Researcher: The target is a calcium-binding protein from Bacteroidota, with this sequence: MNTKDIEQRIENIIEDKSLNVNSANLKRYLDFIKANIELPHRVTGIESDFTYTEYGNKTPDGDKVFEIVGYEENIEDFSNIFAKVKCTDSNKEIFALQLFEFKSLEASSKEGQILADYSYWIEEYL

The starting binder is an antibody Fv: VH: EVQLQQSGPELVKPGASVKISCKTSGYKIVFYDLYWVKQSLGKSLEWIGGNIFVRGITTYKQFFKGKATLTVDKSSSTAYMELRSLTSEDSAVYYCARVGFSLRRGIGFWGQGTSVTVSS VL: DIVMTQSQKFMSTSVGDRVSVTCKSSQNIGENLAWYQQKPGQSPKALIYSASNRASGVPDHFTGSGSGTDFTLTISNVQSADLAEYFCQQSLRLPITFGGGTKLEIK

Here is the predicted structure of the unmutated complex.
Amino acid sequence: MNTKDIEQRIENIIEDKSLNVNSANLKRYLDFIKANIELPHRVTGIESDFTYTEYGNKTPDGDKVFEIVGYEENIEDFSNIFAKVKCTDSNKEIFALQLFEFKSLEASSKEGQILADYSYWIEEYL
Amino acid sequence: EVQLQQSGPELVKPGASVKISCKTSGYKIVFYDLYWVKQSLGKSLEWIGGNIFVRGITTYKQFFKGKATLTVDKSSSTAYMELRSLTSEDSAVYYCARVGFSLRRGIGFWGQGTSVTVSS
Amino acid sequence: DIVMTQSQKFMSTSVGDRVSVTCKSSQNIGENLAWYQQKPGQSPKALIYSASNRASGVPDHFTGSGSGTDFTLTISNVQSADLAEYFCQQSLRLPITFGGGTKLEIK
């Protein structure tokens, strides 16, 4: 995928040619996400935050499925957007996890592109 | 695979300073909070402080203010802890430790530890 | 600061037994409790987070339970590889604090 096209889409969303990751630009991106992605939205890609490798388990890949059910709204309190997610394979509580680590299950959709562009922005500019 | 690789053992004299490194790999260091933990011989674990990257602050347990200084070189993905004015009470194993969940303070990954021995 | 207390410093057991390691907090911490295993000469490793959730790769003979102020790590069908020291840690707020540790010896 052409990174110039990705960055142009991000620039159009945040209205800032510098692509700086700051509270105002994160707020604009979050507002765009909320307007264009209906919740709950199914995602994958996050690795396990706890690993006990002594027992010889496979490294988790991106196959765990979560549902985004909300976002942390206090953008000024964080360096990036946190999603409120629920793991679909258990009755686990809702977690606040970094949005950039997730990929949509609908990767070729408009929703998938929005989340992938966000991940690119955070990974390259934060 | 997330890894935290610490610098090697230090044998130092009282009054000196030491700077311990913690090189991270498998993730971008600014994405997760990083703690430093002290374990004295035969004793429990004691939190020293941390780089709270998700909030952009560095914080210390009160006892360690003035003793420890935590810094980060983002370009090399390396965190540092400097301990100054060393005494025998500073002899311990020191760990860097990455939190597991972003808004929770559980530790998911530990460095291998750095032994500091202060001997007169 | 929240004080974490592990009242048993040492426990001795046999392979196949069931052992309970206890941890008490000085304040209500809800389920914000982690357990770590530290084998001789090694760094700690995560076992349990949020009181009852096993970390990835942890065998199912480790079970965490409790909430509020009283927490238990249960090791069923103890294996020789479970020879270690076990620490609890409150994850509610800074400064995070650890229990004093419980050394499990296998006869």

What is the site like?

Modeller: It spans helices, strands and loops, mixing hydrophobic target residues such as F78, F82 and F95 with acidic ones such as D77, E93 and E101. Numbering is sequential along each chain, including VH and VL. All structures and outcomes here are computed rather than measured, with each effect judged by comparing scores of predicted interfaces.

Researcher: The first round changes R to S at VH position 105 and N to Y at VL position 32. What happens?

Modeller: The pair is superior by the score and becomes the parent sequence, the running best on which new mutations are made. The starting design has no reliable placement on the target, and neither new residue makes a lasting contact, so the contacts don't explain the gain.

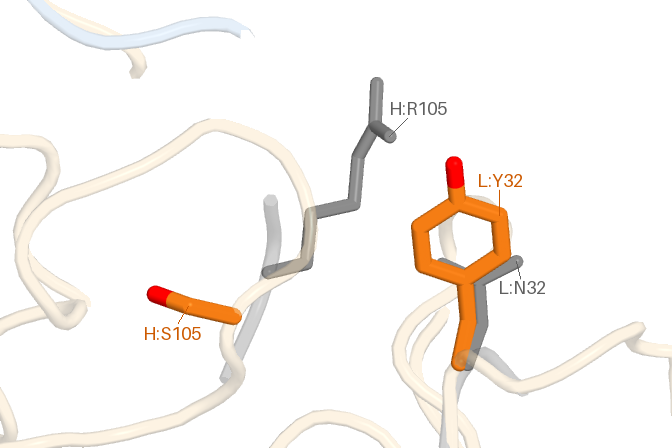
VH R105S and VL N32Y, with old side chains gray and new ones orange; target residues, blue in other close-ups, are too distant to be drawn. Only one of the repeated predictions is pictured each time, with dashes for its possible hydrogen bonds; a bond that most other predictions lack is treated as absent in the text.

Researcher: What about Y to S at VH position 32?

Modeller: That is inferior by the score, so the parent sequence stays. In CDR-H1, Y32 hydrogen-bonds to target D49 and E101 and rests against Q98. With serine, the binder's placement becomes uncertain, probably because the short side chain cannot reach those partners.

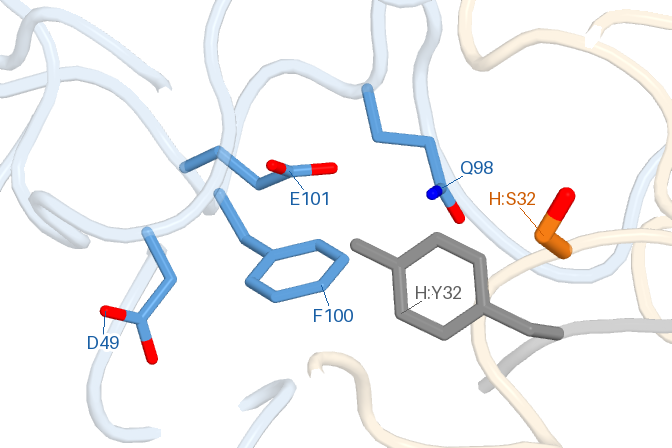
VH Y32S with target D49, Q98, F100 and E101.

Researcher: And R to D at VH position 55?

Modeller: By the score it is far inferior, and it is dropped. This CDR-H2 arginine lies against target F78, while the aspartate variant finds no convincing pose. A negative charge may be repelled by nearby target E76 and D77.

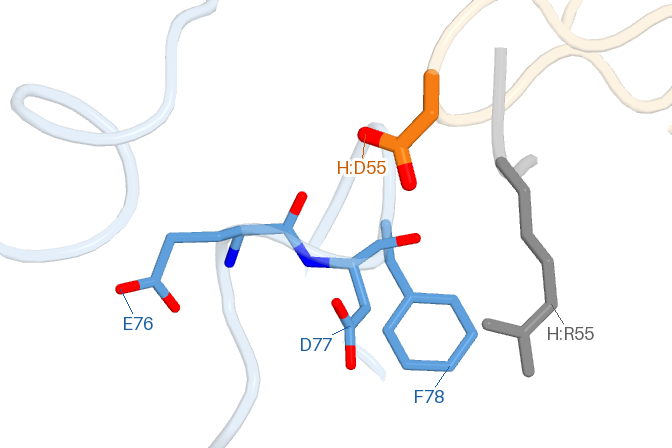
VH R55D laid onto the earlier pose, with target E76, D77 and F78.

Researcher: How does G to R at VH position 100 fare?

Modeller: It is inferior by the score, so glycine remains. G100, in CDR-H3, just grazes target D49, and with arginine the model cannot place the binder reliably. A positive charge might seem to suit that acidic neighbour, but perhaps there is no room for a long side chain.

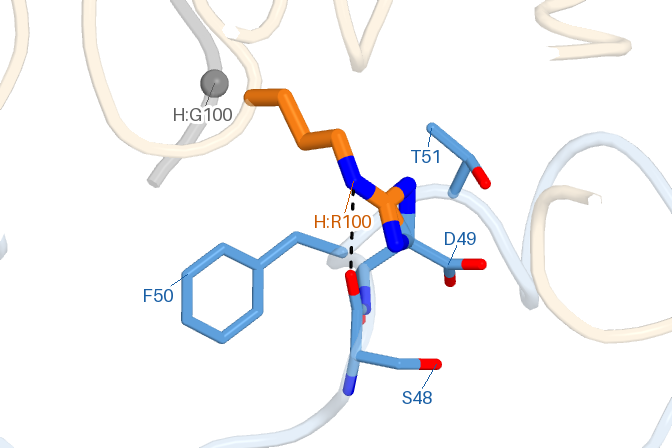
VH G100R with target S48, D49, F50 and T51.

Researcher: What does F to Y at VH position 101 do?

Modeller: Tyrosine is superior by the score and is carried forward. The phenylalanine packs against target D49 and L97, with a backbone hydrogen bond to D49. In a shifted pose, tyrosine meets target F50, E54 and Y55, and VL Y49 gains contact with E54. The added hydroxyl may suit these partly polar surroundings.

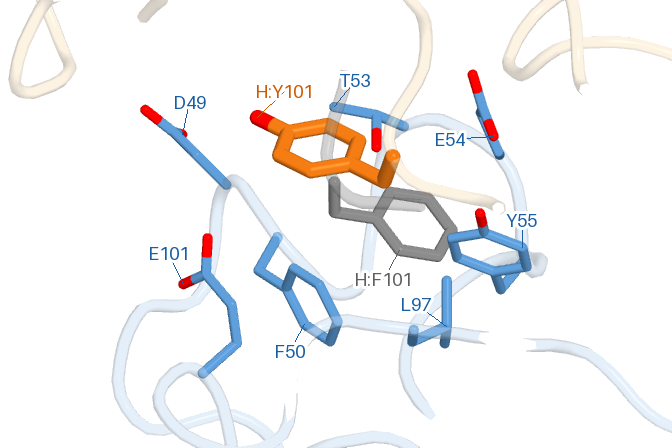
VH F101Y with target D49, F50, E54, Y55 and L97.

Researcher: What about V to D at VH position 54?

Modeller: The score rates it far inferior, and valine stays. V54 sits against target F78 and F82 and hydrogen-bonds to S79 through the backbone. Aspartate merely rests on S79, while VH Y101 loses target F50 and VL Y49 loses target E54. Burying a charge against aromatic rings is probably costly.

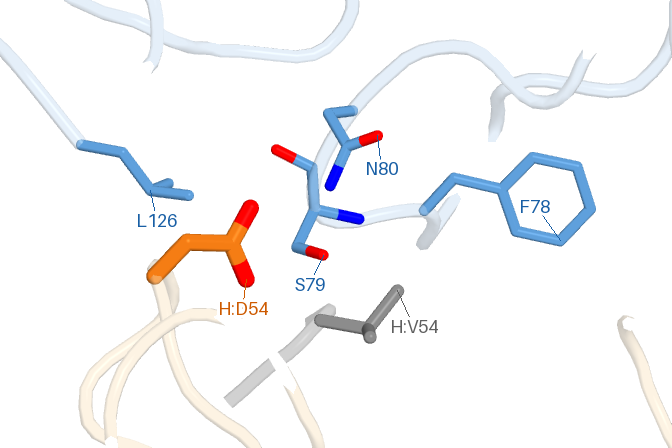
VH V54D, with the old binder laid onto the new pose beside target F78, S79, N80 and L126.

Researcher: And S to A at VH position 102?

Modeller: This round gives a new parent sequence, superior by the score. Serine touches target Y55 and makes a backbone hydrogen bond to it, whereas alanine lies on target F95 in an altered pose. VL N53 also reaches F95, and VH K28 bonds to the backbone of target L126. VH Y101 lets go of target E54 and Y55, and VL Y49 of E54. A small nonpolar group seems to suit the F95 ring.

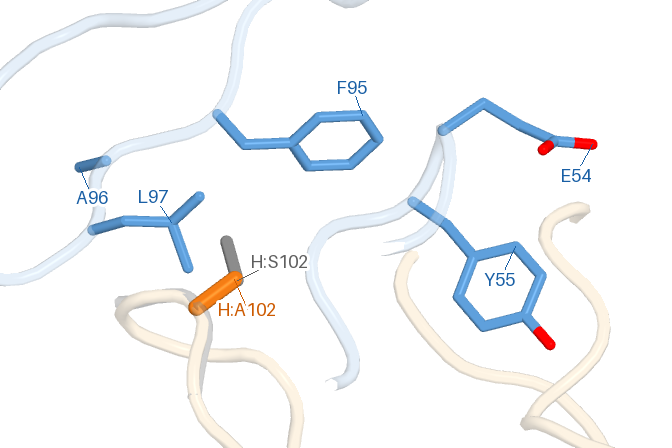
VH S102A with target E54, Y55, F95, A96 and L97.

Researcher: What comes of V to I at VH position 54 together with R to Y at VH position 55?

Modeller: Together they are far inferior by the score, and neither is kept. The pose moves, and isoleucine retains the backbone pairing with target S79 but lacks valine's contact with F82. Tyrosine presses on target D77, where arginine only brushes D77 and F78. Either the changed shape or the lost positive charge could be responsible.

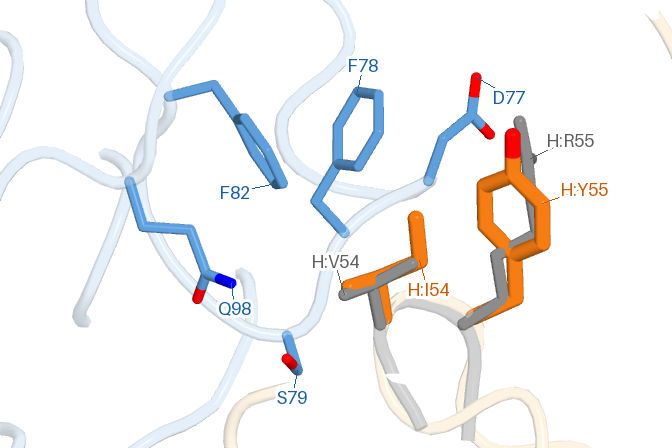
VH V54I and R55Y with target D77, F78, S79 and F82.

Researcher: How about A to L at VH position 102?

Modeller: Leucine is far inferior by the score, so alanine stays. It touches target L97 as well as F95, and VH L103 gains target E72. But the binder shifts, VL Y49 and N53 both leave F95, and N53 loses its hydrogen bond to target E93. The extra bulk seems to push VL off this patch.

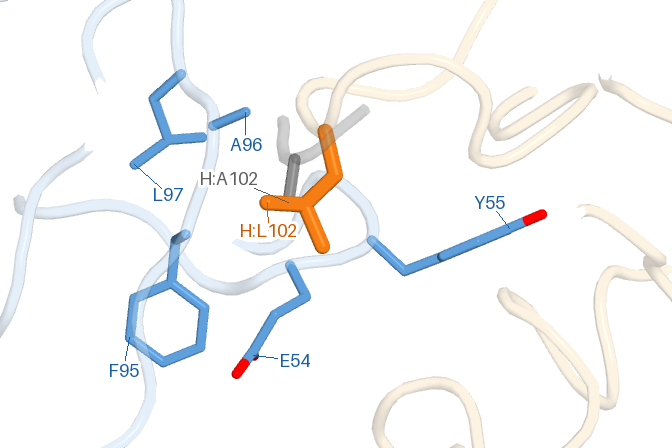
VH A102L with target Y55, F95, A96 and L97.

Researcher: And Y to W at VH position 101, with Y to L at VL position 49?

Modeller: The score is about level, and the parent sequence stands. Although the pose changes, tryptophan skims target A96, L97 and E101 as tyrosine does. Leucine, in the VL framework, gives up Y49's contact with target F95. Both mutations may be tolerated, or their effects may cancel.

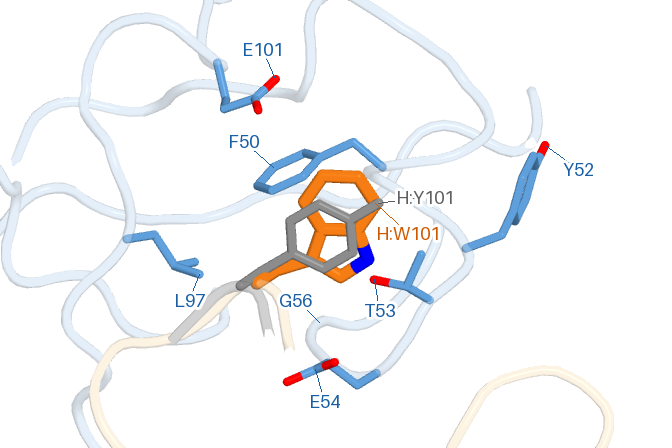
VH Y101W with target F50, Y52, L97 and E101.

Researcher: What about F to Y at VH position 53 plus Y to H at VH position 101?

Modeller: That combination is far inferior by the score and is discarded. Position 53 goes from a faint touch on target S79 to a backbone hydrogen bond with it. Histidine settles on target Y52, replacing light contacts with A96, L97 and E101. As the pose moves, VH L103 gains target E72 and VH K28 loses its bond to target L126. That loss may contribute, but neither mutation can be blamed alone.

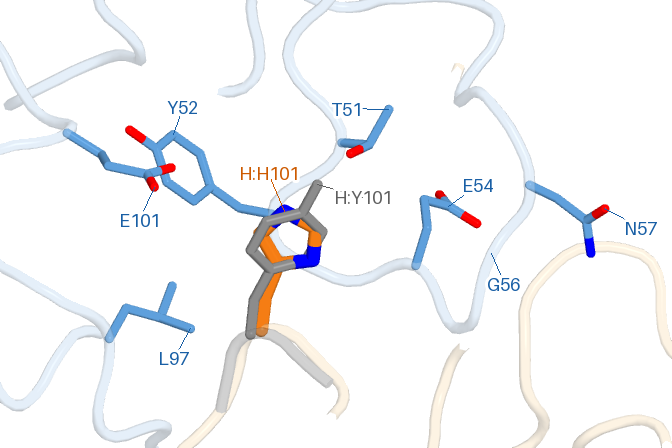
VH Y101H with target Y52, E54, L97 and E101.

Researcher: What happens with K to N at VH position 28?

Modeller: The result is inferior by the score, so lysine is retained. From CDR-H1 it hydrogen-bonds to the backbone of target E123 and L126, while asparagine holds no stable contact. Lysine's length and charge probably help it engage the end of the target chain.

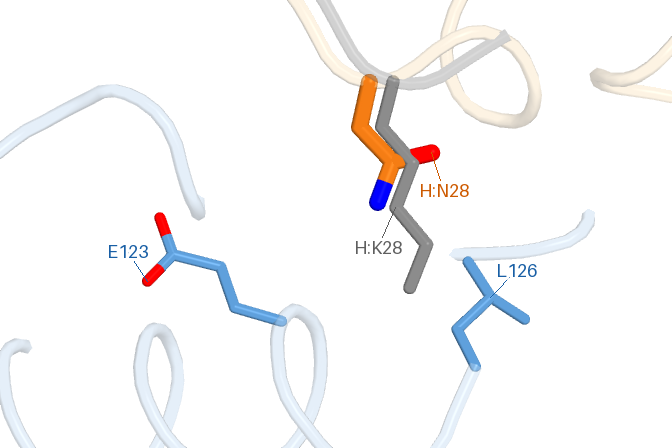
VH K28N with target E123 and L126.

Researcher: And Y back to F at VH position 101?

Modeller: The reversal is inferior by the score, and tyrosine stays. Both rings only graze target A96, L97 and E101, though the pose shifts. The hydroxyl is again favored, but these contacts don't show why.

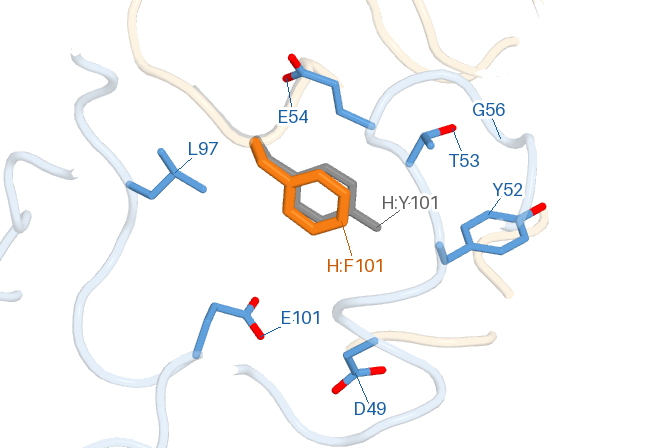
VH Y101F with target D49, Y52, E54, L97 and E101.

Researcher: How does V to I at VH position 30 compare?

Modeller: It roughly ties by the score and is not adopted. Isoleucine turns valine's glancing contact with target L126 into fuller packing, with a change of pose. More contact brings no evident benefit here.

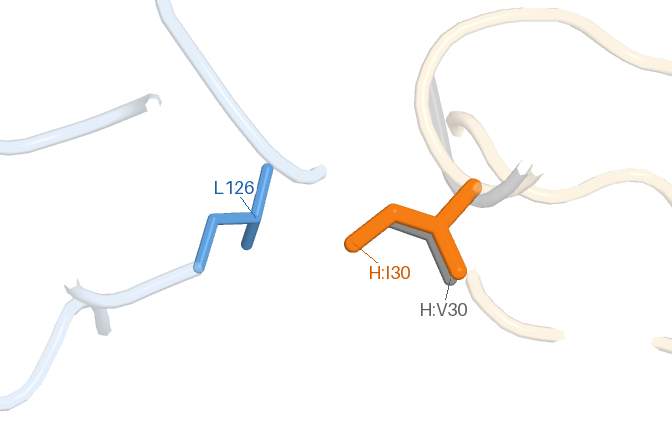
VH V30I with target L126.

Researcher: What about A to G at VH position 102 with Y to R at VL position 49?

Modeller: By the score this pair is far inferior, leaving the parent sequence unchanged. Both original residues lie against target F95, whereas glycine only brushes target A96 and L97, and arginine hardly reaches target D49. VL N53 also loses F95 and VH K28 its bond to target L126, though VH L103 gains target E72. Uncovering F95 is a plausible cause, but the mutations' shares are unknown.

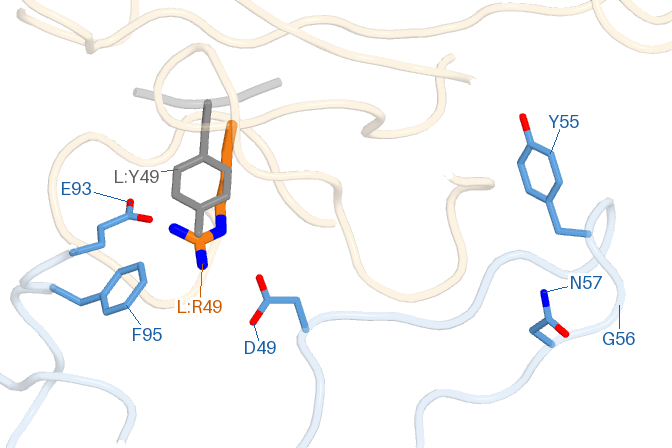
VL Y49R with target D49, Y55, E93 and F95.

Researcher: And G to R at VH position 56?

Modeller: Arginine is superior by the score and joins the parent sequence. Glycine has no persistent contact, while arginine hydrogen-bonds to the backbone of target F78 and rests on S79. In the adjusted pose, VH R55 packs against F78 and VH V30 against target L126. The long side chain may help anchor CDR-H2 on this target loop.

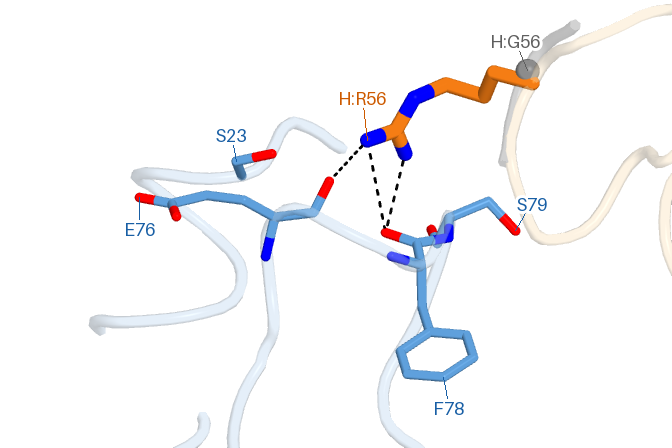
VH G56R with target S23, E76, F78 and S79.

Researcher: What does R to G at VH position 104 do?

Modeller: The score is essentially unchanged, so arginine stays. Neither residue engages the target consistently, suggesting that this CDR-H3 side chain adds little to the interface.

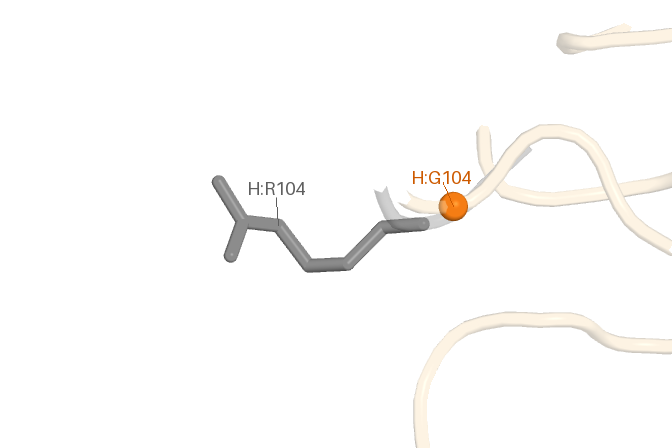
VH R104G, with no target residue near enough to be drawn.

Researcher: Which design is best overall?

Modeller: The one carrying VH G56R, F101Y, S102A and R105S with VL N32Y. It is far superior to the start by the score, and its interface is predicted with confidence. Its sequence is: VH: EVQLQQSGPELVKPGASVKISCKTSGYKIVFYDLYWVKQSLGKSLEWIGGNIFVRRITTYKQFFKGKATLTVDKSSSTAYMELRSLTSEDSAVYYCARVGYALRSGIGFWGQGTSVTVSS VL: DIVMTQSQKFMSTSVGDRVSVTCKSSQNIGEYLAWYQQKPGQSPKALIYSASNRASGVPDHFTGSGSGTDFTLTISNVQSADLAEYFCQQSLRLPITFGGGTKLEIK

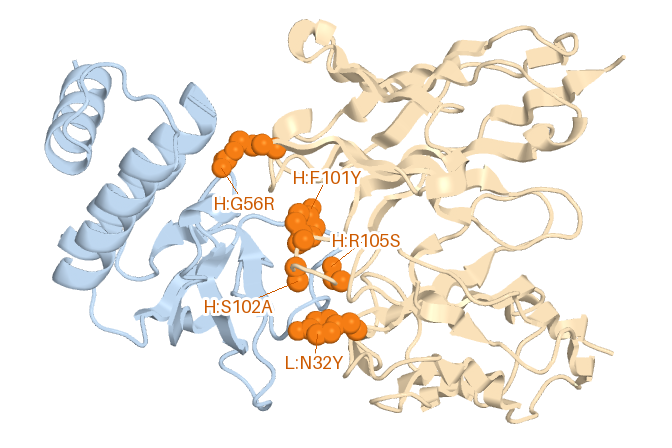
The whole final complex, with the target pale blue, the binder pale orange and side chains that differ from the start as orange spheres.

Researcher: So what does this target want from a binder?

Modeller: The predictions favor nonpolar packing on its phenylalanines, supported by hydrogen bonds to its backbone. Around target F78, S79 and F82, that means a compact valine at VH 54 and arginines at VH 55 and 56, while VH L103 covers both rings and pairs with the backbone of target A96. Target F95 is best served by a small alanine at VH 102, alongside VL Y49 and N53.

In CDR-H1, they favor the long, positive K28 reaching target E123 and L126, the aromatic F31 against target F100, and Y32 bonding to target E101. At VH 101, tyrosine is preferred to phenylalanine. They disfavor aspartate at VH 54 or 55, bulky replacements at VH 100 or 102, and shorter side chains at VH 28 or 32.